The target is an SCP2 sterol-binding domain-containing protein from Bacteroidota: MDLTTATQKVQEKLQAAAGSLDATVKFVLGSEGTVFLNGNTNEVSNEDQDAQCTVMMEMADFHSMMDGDLNPMSAFMGGQMKIEGDMSVAMKLSSIFG

The starting binder is a nanobody (VHH): QVQLQESGGGLVQAGGSLRLSCTTSGFVSSILVLSWFRQAPGEEREFVGAIRVSGGITDYADSVKGRFTISRDNAKNTFYLQMNSLKTEDTAVYYCAAAARSRRRPGVYSGYWGQGTQVTVSS

This is the structural model for those sequences.
């Protein structure tokens, strides 16, 4: 999975969730780049902006999570996913991407 | 810091039931998510299920949905895994785990593990 495909998948999930996230989230996907979500505007970009919640993981692990092959709690406990900022925002992501 | 201790493991026949307990201690007010994992010999640890402390929302792995239930007793700082309709493939060491916020660095979260309890399901 490349950054363009990851961005498209995030956009699709955010659109399907339609306003259930009223916060900003940034995925830092190893060396591949950044996917920034604005849940207030339902917009996604690759700009590296400050966010209320930052999720850090490698692209391969992100791909597995988006395909349903890696549970988010498993990724957090196993160290594949690191979370900074507002954890309540991170917990809302499971309903959007789950 | 948070400490977790599992109990209630043992030997049970296929089709039977068992309830595991996990007692939490230390900085328990920092806990946001409590979860169960399991690990069979030679396998990686596998997510079983979780409960969010706020609101009590539960989530389960597909392999255990409808058979396993997580519940919590706040007065005892204990949460449970009720395992019904057990199968031989449920044989594993079961671990409880917690995701908790740090008081020293707001916005930082840490994971904590229990030591594990063995569940053996015989045919």

The site is a largely helical, methionine-rich surface, where target M73, F76, M77, M87 and M91 lie beside a strand and loop running from I83 to D86. Numbering is sequential along each chain rather than by an antibody scheme, and every residue cited from 71 to 95 is the target's. All structures and binding effects described here are computed, not measured. Each mutant is made from, and compared with, the best design so far, called the template.

## Mutant 1

Problem: In CDR2, R52 packs against target M91 and hydrogen-bonds to its backbone and to S94, while G55 and I57 make no lasting contact. What does R52S+G55D+I57Y do?

Solution: It is predicted to improve binding greatly and becomes the template. S52 only grazes the target, but D55 forms a salt bridge with K92, Y57 lies against M91 and K92, and binder D59 now bonds to S94. Charge pairing and better cover for M91 probably help, though the three effects cannot be separated.

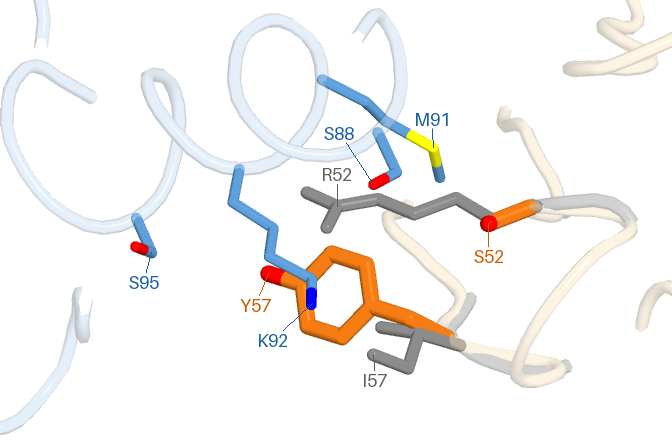
R52S and I57Y near target S88, M91, K92 and S95, with the old binder laid onto the new pose (old side chains gray, new orange, target blue). Here and below, any dashes link polar atoms that lie close in one sampled model; a bond that most other predictions lack is treated as absent in the text.

## Mutant 2

Problem: V108 in CDR3 has no stable partner on the target. How does V108T fare?

Solution: Predicted affinity is higher, and T108 is kept. It lightly touches target I83 and E84. A hydroxyl may suit the vicinity of a glutamate better than a methyl does.

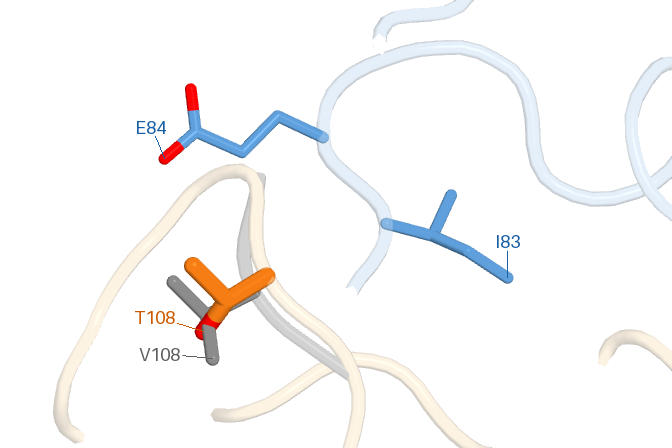
V108T beside target I83 and E84.

## Mutant 3

Problem: V33 contacts target M73 and M91, S52 grazes S88 and M91, and A99 rests on F76. Y109 packs among F76, I83, G85 and M87, with two hydrogen bonds to target backbone. What follows from V33M+S52Y+A99W+Y109I?

Solution: This is a far poorer predicted binder, and the template stands. No reliable pose emerges, so crowding by three larger side chains and loss of the Y109 hydroxyl are only possible causes.

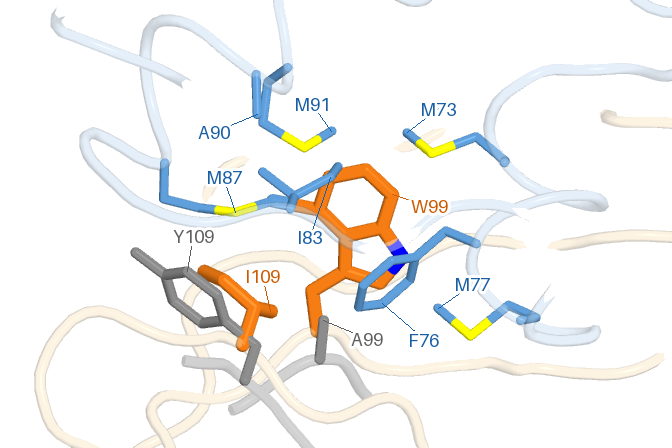
Y109I and A99W with target M73, F76, M77, I83 and M87.

## Mutant 4

Problem: S52 skims target S88 and M91, and S110 in CDR3 skims F76. What is the effect of S52L+S110I?

Solution: The pair is predicted to strengthen binding and is carried forward. L52 packs against target S88, M91 and K92, whereas I110 still hardly reaches F76. Leucine's nonpolar contacts are the likelier contributor, although neither mutation is tested alone.

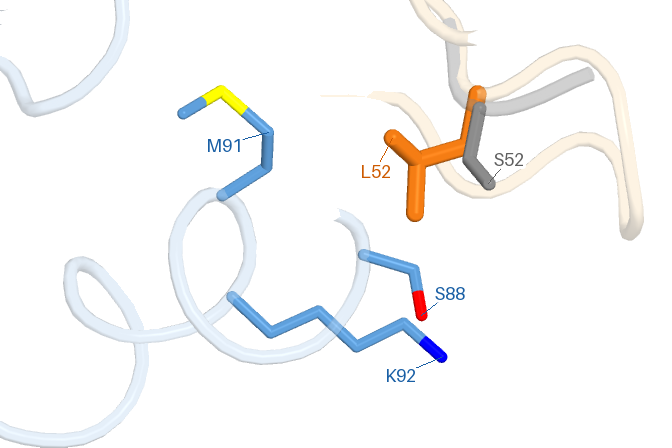
S52L beside target S88, M91 and K92.

## Mutant 5

Problem: L52 contacts target S88, M91 and K92, and Y57 lies on K92 and bonds to S94. G111 brushes F76 and M77, and Y112 brushes M77. How does L52V+Y57S+G111F+Y112F compare?

Solution: Predicted affinity is much lower, so the mutant is dropped. F111 meets target F76 and M77, but the pose shifts, V52 retains only M91, and binder V33 loses M73 and M91. Smaller CDR2 side chains and new bulk at 111 may together unseat the nanobody.

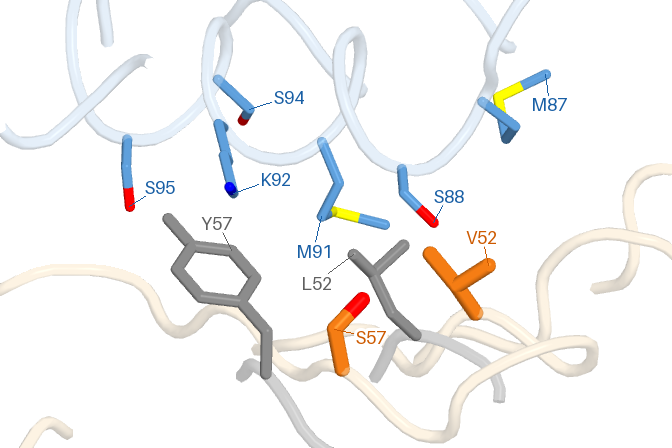
L52V and Y57S near target S88, M91, K92 and S94.

## Mutant 6

Problem: In CDR3, A99 sits against target F76 and M87, and G107 shares a backbone hydrogen bond with G85. What happens with A99Y+G107E?

Solution: It is predicted to impair binding severely and is not kept. Y99 adds contact with target M77, but E107 lacks the backbone bond. The loop may need glycine's flexibility, and tyrosine may be too large for position 99.

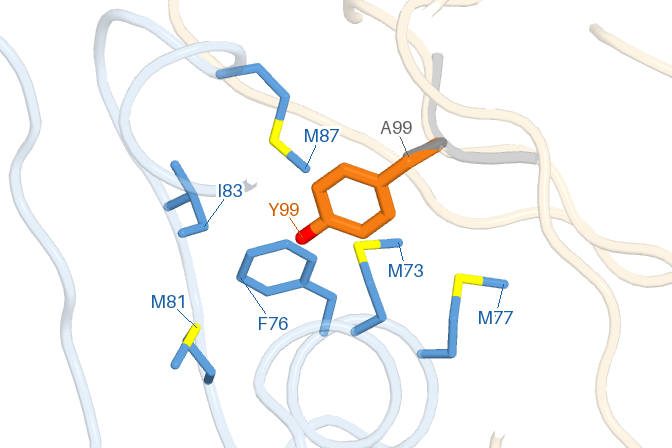
A99Y among target M73, F76, M77 and M87.

## Mutant 7

Problem: V33 touches target M73, M87 and M91, S35 touches M73, L52 spans S88, M91 and K92, and D59 bonds to N71 and S94. What does V33T+S35R+L52Y+D59N do?

Solution: Predicted affinity is far lower, and the template stays. The complex cannot be modelled with confidence. One plausible difficulty is that polar threonine and charged arginine would face a nonpolar methionine patch.

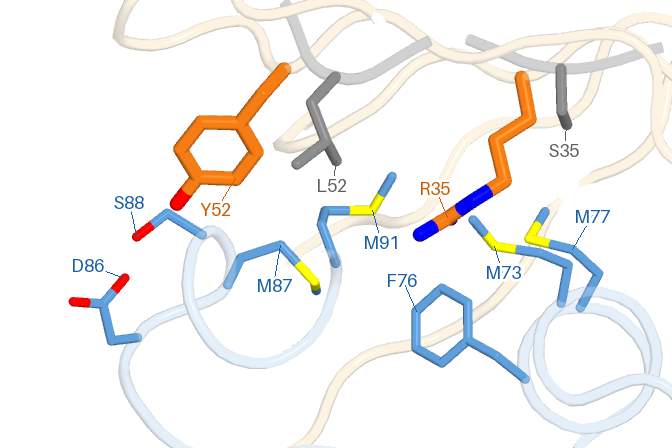
S35R and L52Y with target M73, M77, S88 and M91.

## Mutant 8

Problem: V28 and R105 have no lasting contacts, L32 grazes target M87, and L52 lies on S88, M91 and K92. How does V28T+L32D+L52R+R105S fare?

Solution: It is a much poorer predicted binder and is set aside. R52 hydrogen-bonds to target S88 but brings its positive charge close to K92, and binder V33 loses M73 and M87. Repulsion may contribute, as may placing aspartate beside nonpolar M87.

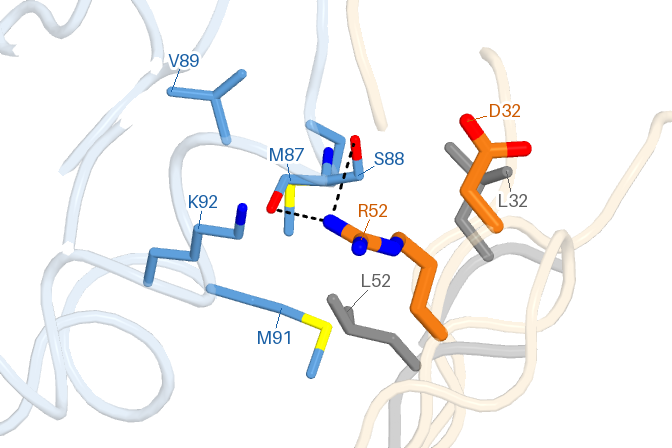
L52R and L32D near target M87, S88, M91 and K92.

## Mutant 9

Problem: S35 contacts target M73, D55 pairs with K92, A97 rests on M77, and T108 now lies against E84. What results from S35I+D55G+A97F+T108H?

Solution: The set is predicted to weaken binding sharply and is discarded. There is no dependable pose to inspect. Glycine cannot keep the salt bridge, however, and phenylalanine may not fit where alanine meets target M77.

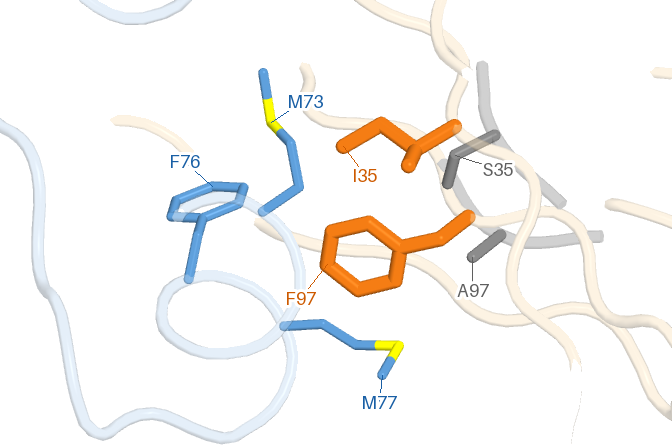
A97F and S35I with target M73, F76 and M77.

## Mutant 10

Problem: L32 just reaches target M87, L52 contacts S88, M91 and K92, and R101 has no regular partner. What is the effect of L32Y+L52R+R101L?

Solution: Predicted affinity is much lower, leaving the template unchanged. Y32 bonds to target D86 and R52 to S88, yet position 52 no longer packs against M91, and the D55 salt bridge disappears. The new hydrogen bonds apparently fail to repay those losses.

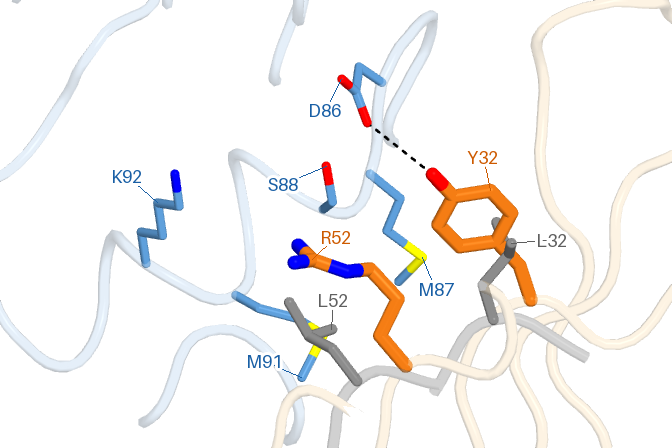
L52R and L32Y near target D86, M87, S88, M91 and K92.

## Mutant 11

Problem: V33 meets target M73, M87 and M91, Y57 engages K92 and S94, and T108 touches E84. How does V33A+Y57N+T108R compare?

Solution: It is predicted to impair binding greatly and is rejected. R108 gains a salt bridge with target E84, but A33 and N57 make no steady contact, and D55 parts from K92. Lost packing probably outweighs the new charge pair.

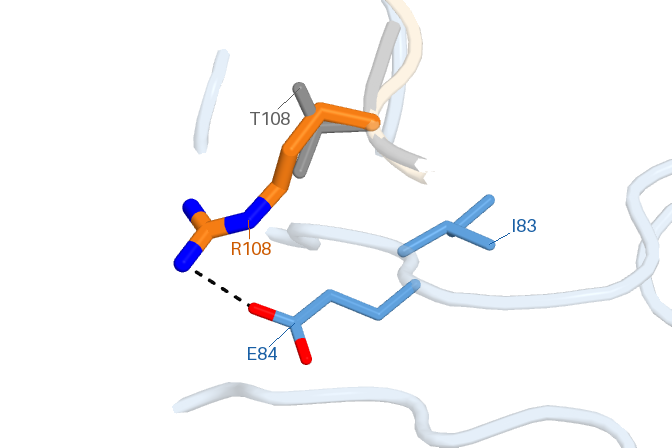
T108R beside target I83 and E84.

## Mutant 12

Problem: L32 in CDR1 makes only glancing contact with target M87. What does L32T do alone?

Solution: Predicted affinity is about the same, so the template is retained. T32 settles against target M87 and Y57 against M91, while binder S35 and F37 lose M73 and L52 loses K92. These changes may roughly cancel.

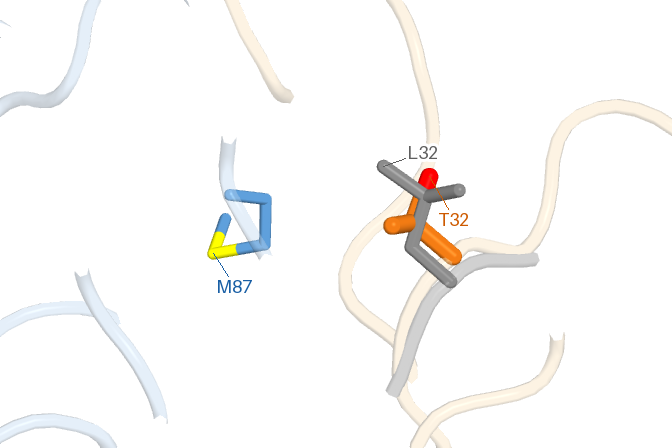
L32T beside target M87.

## Mutant 13

Problem: S35 contacts target M73, while L32, I110 and Y112 graze M87, F76 and M77, respectively. What follows from L32T+S35M+I110S+Y112F?

Solution: This is a better predicted binder and becomes the template. M35 packs against both target M73 and M77, while the other three positions stay peripheral. A flexible, nonpolar methionine plausibly suits this patch, but no mutant isolates S35M.

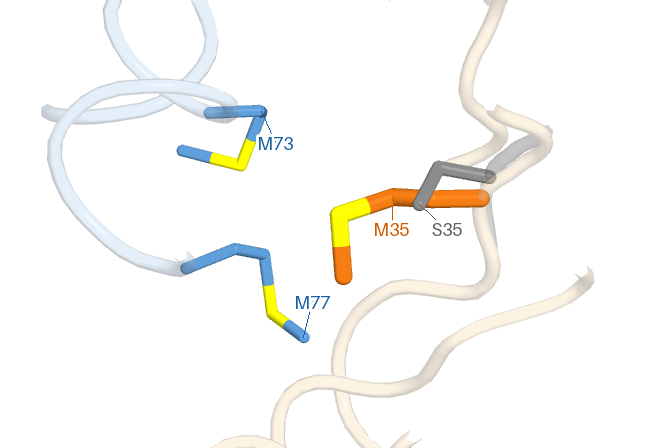
S35M beside target M73 and M77.

## Mutant 14

Problem: V33 touches target M73, M87 and M91, I51 brushes M91, and S110 brushes F76. Y109 lies among F76, I83, G85 and M87, bonding to the backbone of the last two. How does V33I+I51M+Y109T+S110N fare?

Solution: It is predicted to weaken binding and is not adopted. T109 keeps target F76 and M87 but loses I83, G85 and the hydrogen bonds. The other mutated positions retain their contacts, making loss of the tyrosine the likeliest cause.

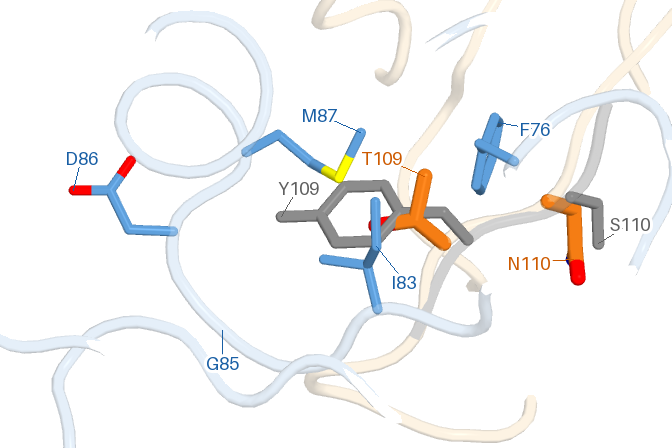
Y109T and S110N near target F76, I83, G85 and M87.

## Mutant 15

Problem: M35 spans target M73 and M77, L52 covers S88 and M91, and S110 and F112 skim F76 and M77, respectively. What happens with M35S+L52R+S110R+F112Y?

Solution: Predicted affinity is far lower, and the template holds. S35 scarcely reaches target M73, R52 sits near the like charge of K92, and the D55 salt bridge is lost. Thinner packing and repulsion probably both matter.

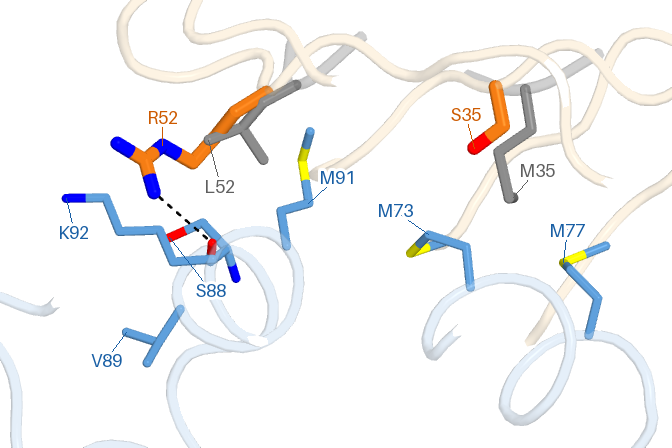
L52R and M35S with target M73, M77, S88, M91 and K92.

## Mutant 16

Problem: L52 rests on target S88 and M91, and G111 lightly touches F76 and M77. What does L52I+G111L do?

Solution: The result is a poorer predicted binder, which is dropped. I52 keeps the same partners and L111 packs against target F76 and M77, but binder V33 loses M73, while A50 and Y57 lose M91. Bulk at 111 or altered branching at 52 may disturb the surrounding fit.

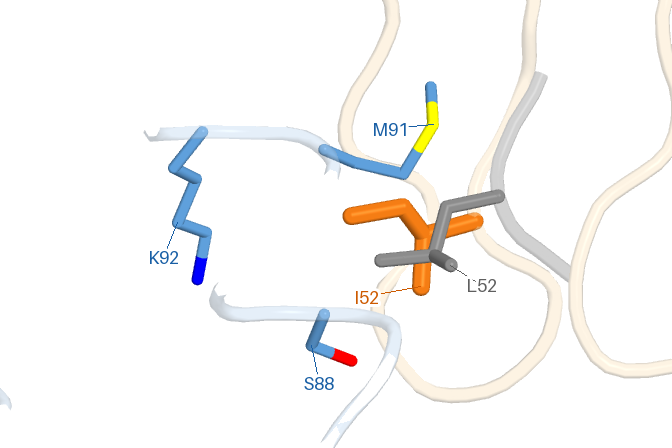
L52I beside target S88, M91 and K92.

## Mutant 17

Problem: S110 makes marginal contact with target F76. How does S110V compare?

Solution: Predicted binding is essentially unchanged, and S110 stays. Valine also only grazes target F76, suggesting that this side chain contributes little.

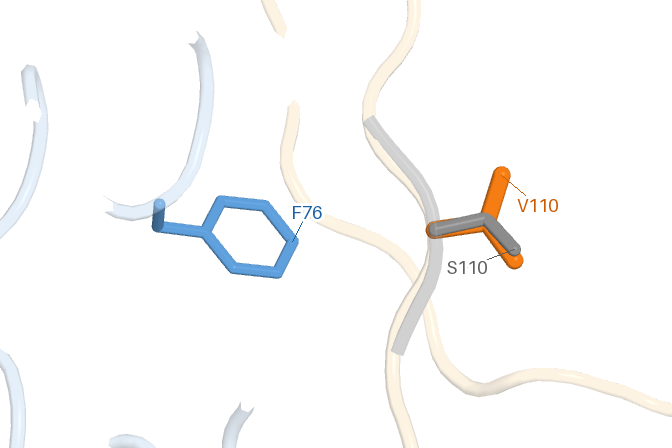
S110V beside target F76.

## Mutant 18

Problem: A99 sits on target F76, and F112 brushes M77. What is the effect of A99L+F112V?

Solution: The pair is predicted to impair binding and is not kept. L99 adds target M87 and V112 stays peripheral, but binder V33 loses M73 and D59 loses its bond to S94. As with tyrosine, a larger residue at 99 may push other contacts apart.

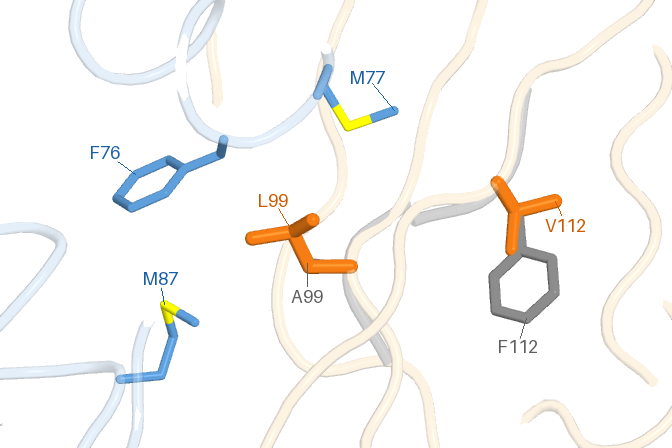
A99L and F112V near target F76, M77 and M87.

## What the predictions favor

The best design overall is mutant 13, a far better predicted binder than the start, from which it differs by L32T+S35M+R52L+G55D+I57Y+V108T+Y112F: QVQLQESGGGLVQAGGSLRLSCTTSGFVSSITVLMWFRQAPGEEREFVGAILVSDGYTDYADSVKGRFTISRDNAKNTFYLQMNSLKTEDTAVYYCAAAARSRRRPGTYSGFWGQGTQVTVSS

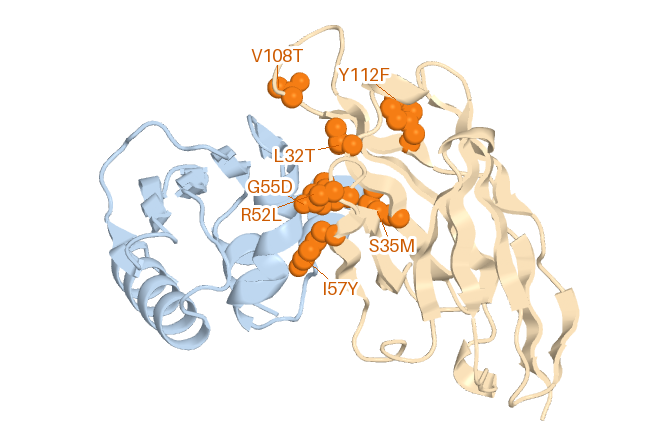
The final complex, with the target pale blue, the binder pale orange and side chains that differ from the start as orange spheres.

The predictions favor a closely fitted nonpolar surface over the target's methionines. Binder V33 and M35, with F37, F47, A97 and W113, cover the region around target M73 and M77. V33 also joins A50, L52 and aromatic Y57 around target M91.

Polar contacts border this core. The models favor an acidic residue at binder position 55 opposite target K92, and D59 within bonding reach of S94. In CDR3, they favor G107 for its backbone bond to target G85, threonine at 108 beside E84, and Y109, which combines ring packing with bonds to the target backbone. Binder position 32 accepts leucine or threonine, and 110 serine or valine.

The predictions argue against arginine at 52 near target K92, small or polar replacements at 33 and 57, charge at 35, loss of Y109, and added bulk at 97, 99 or 111. These warnings are inferences from combined mutations. Across them, a new contact seldom improves predicted binding when it comes at the cost of existing packing.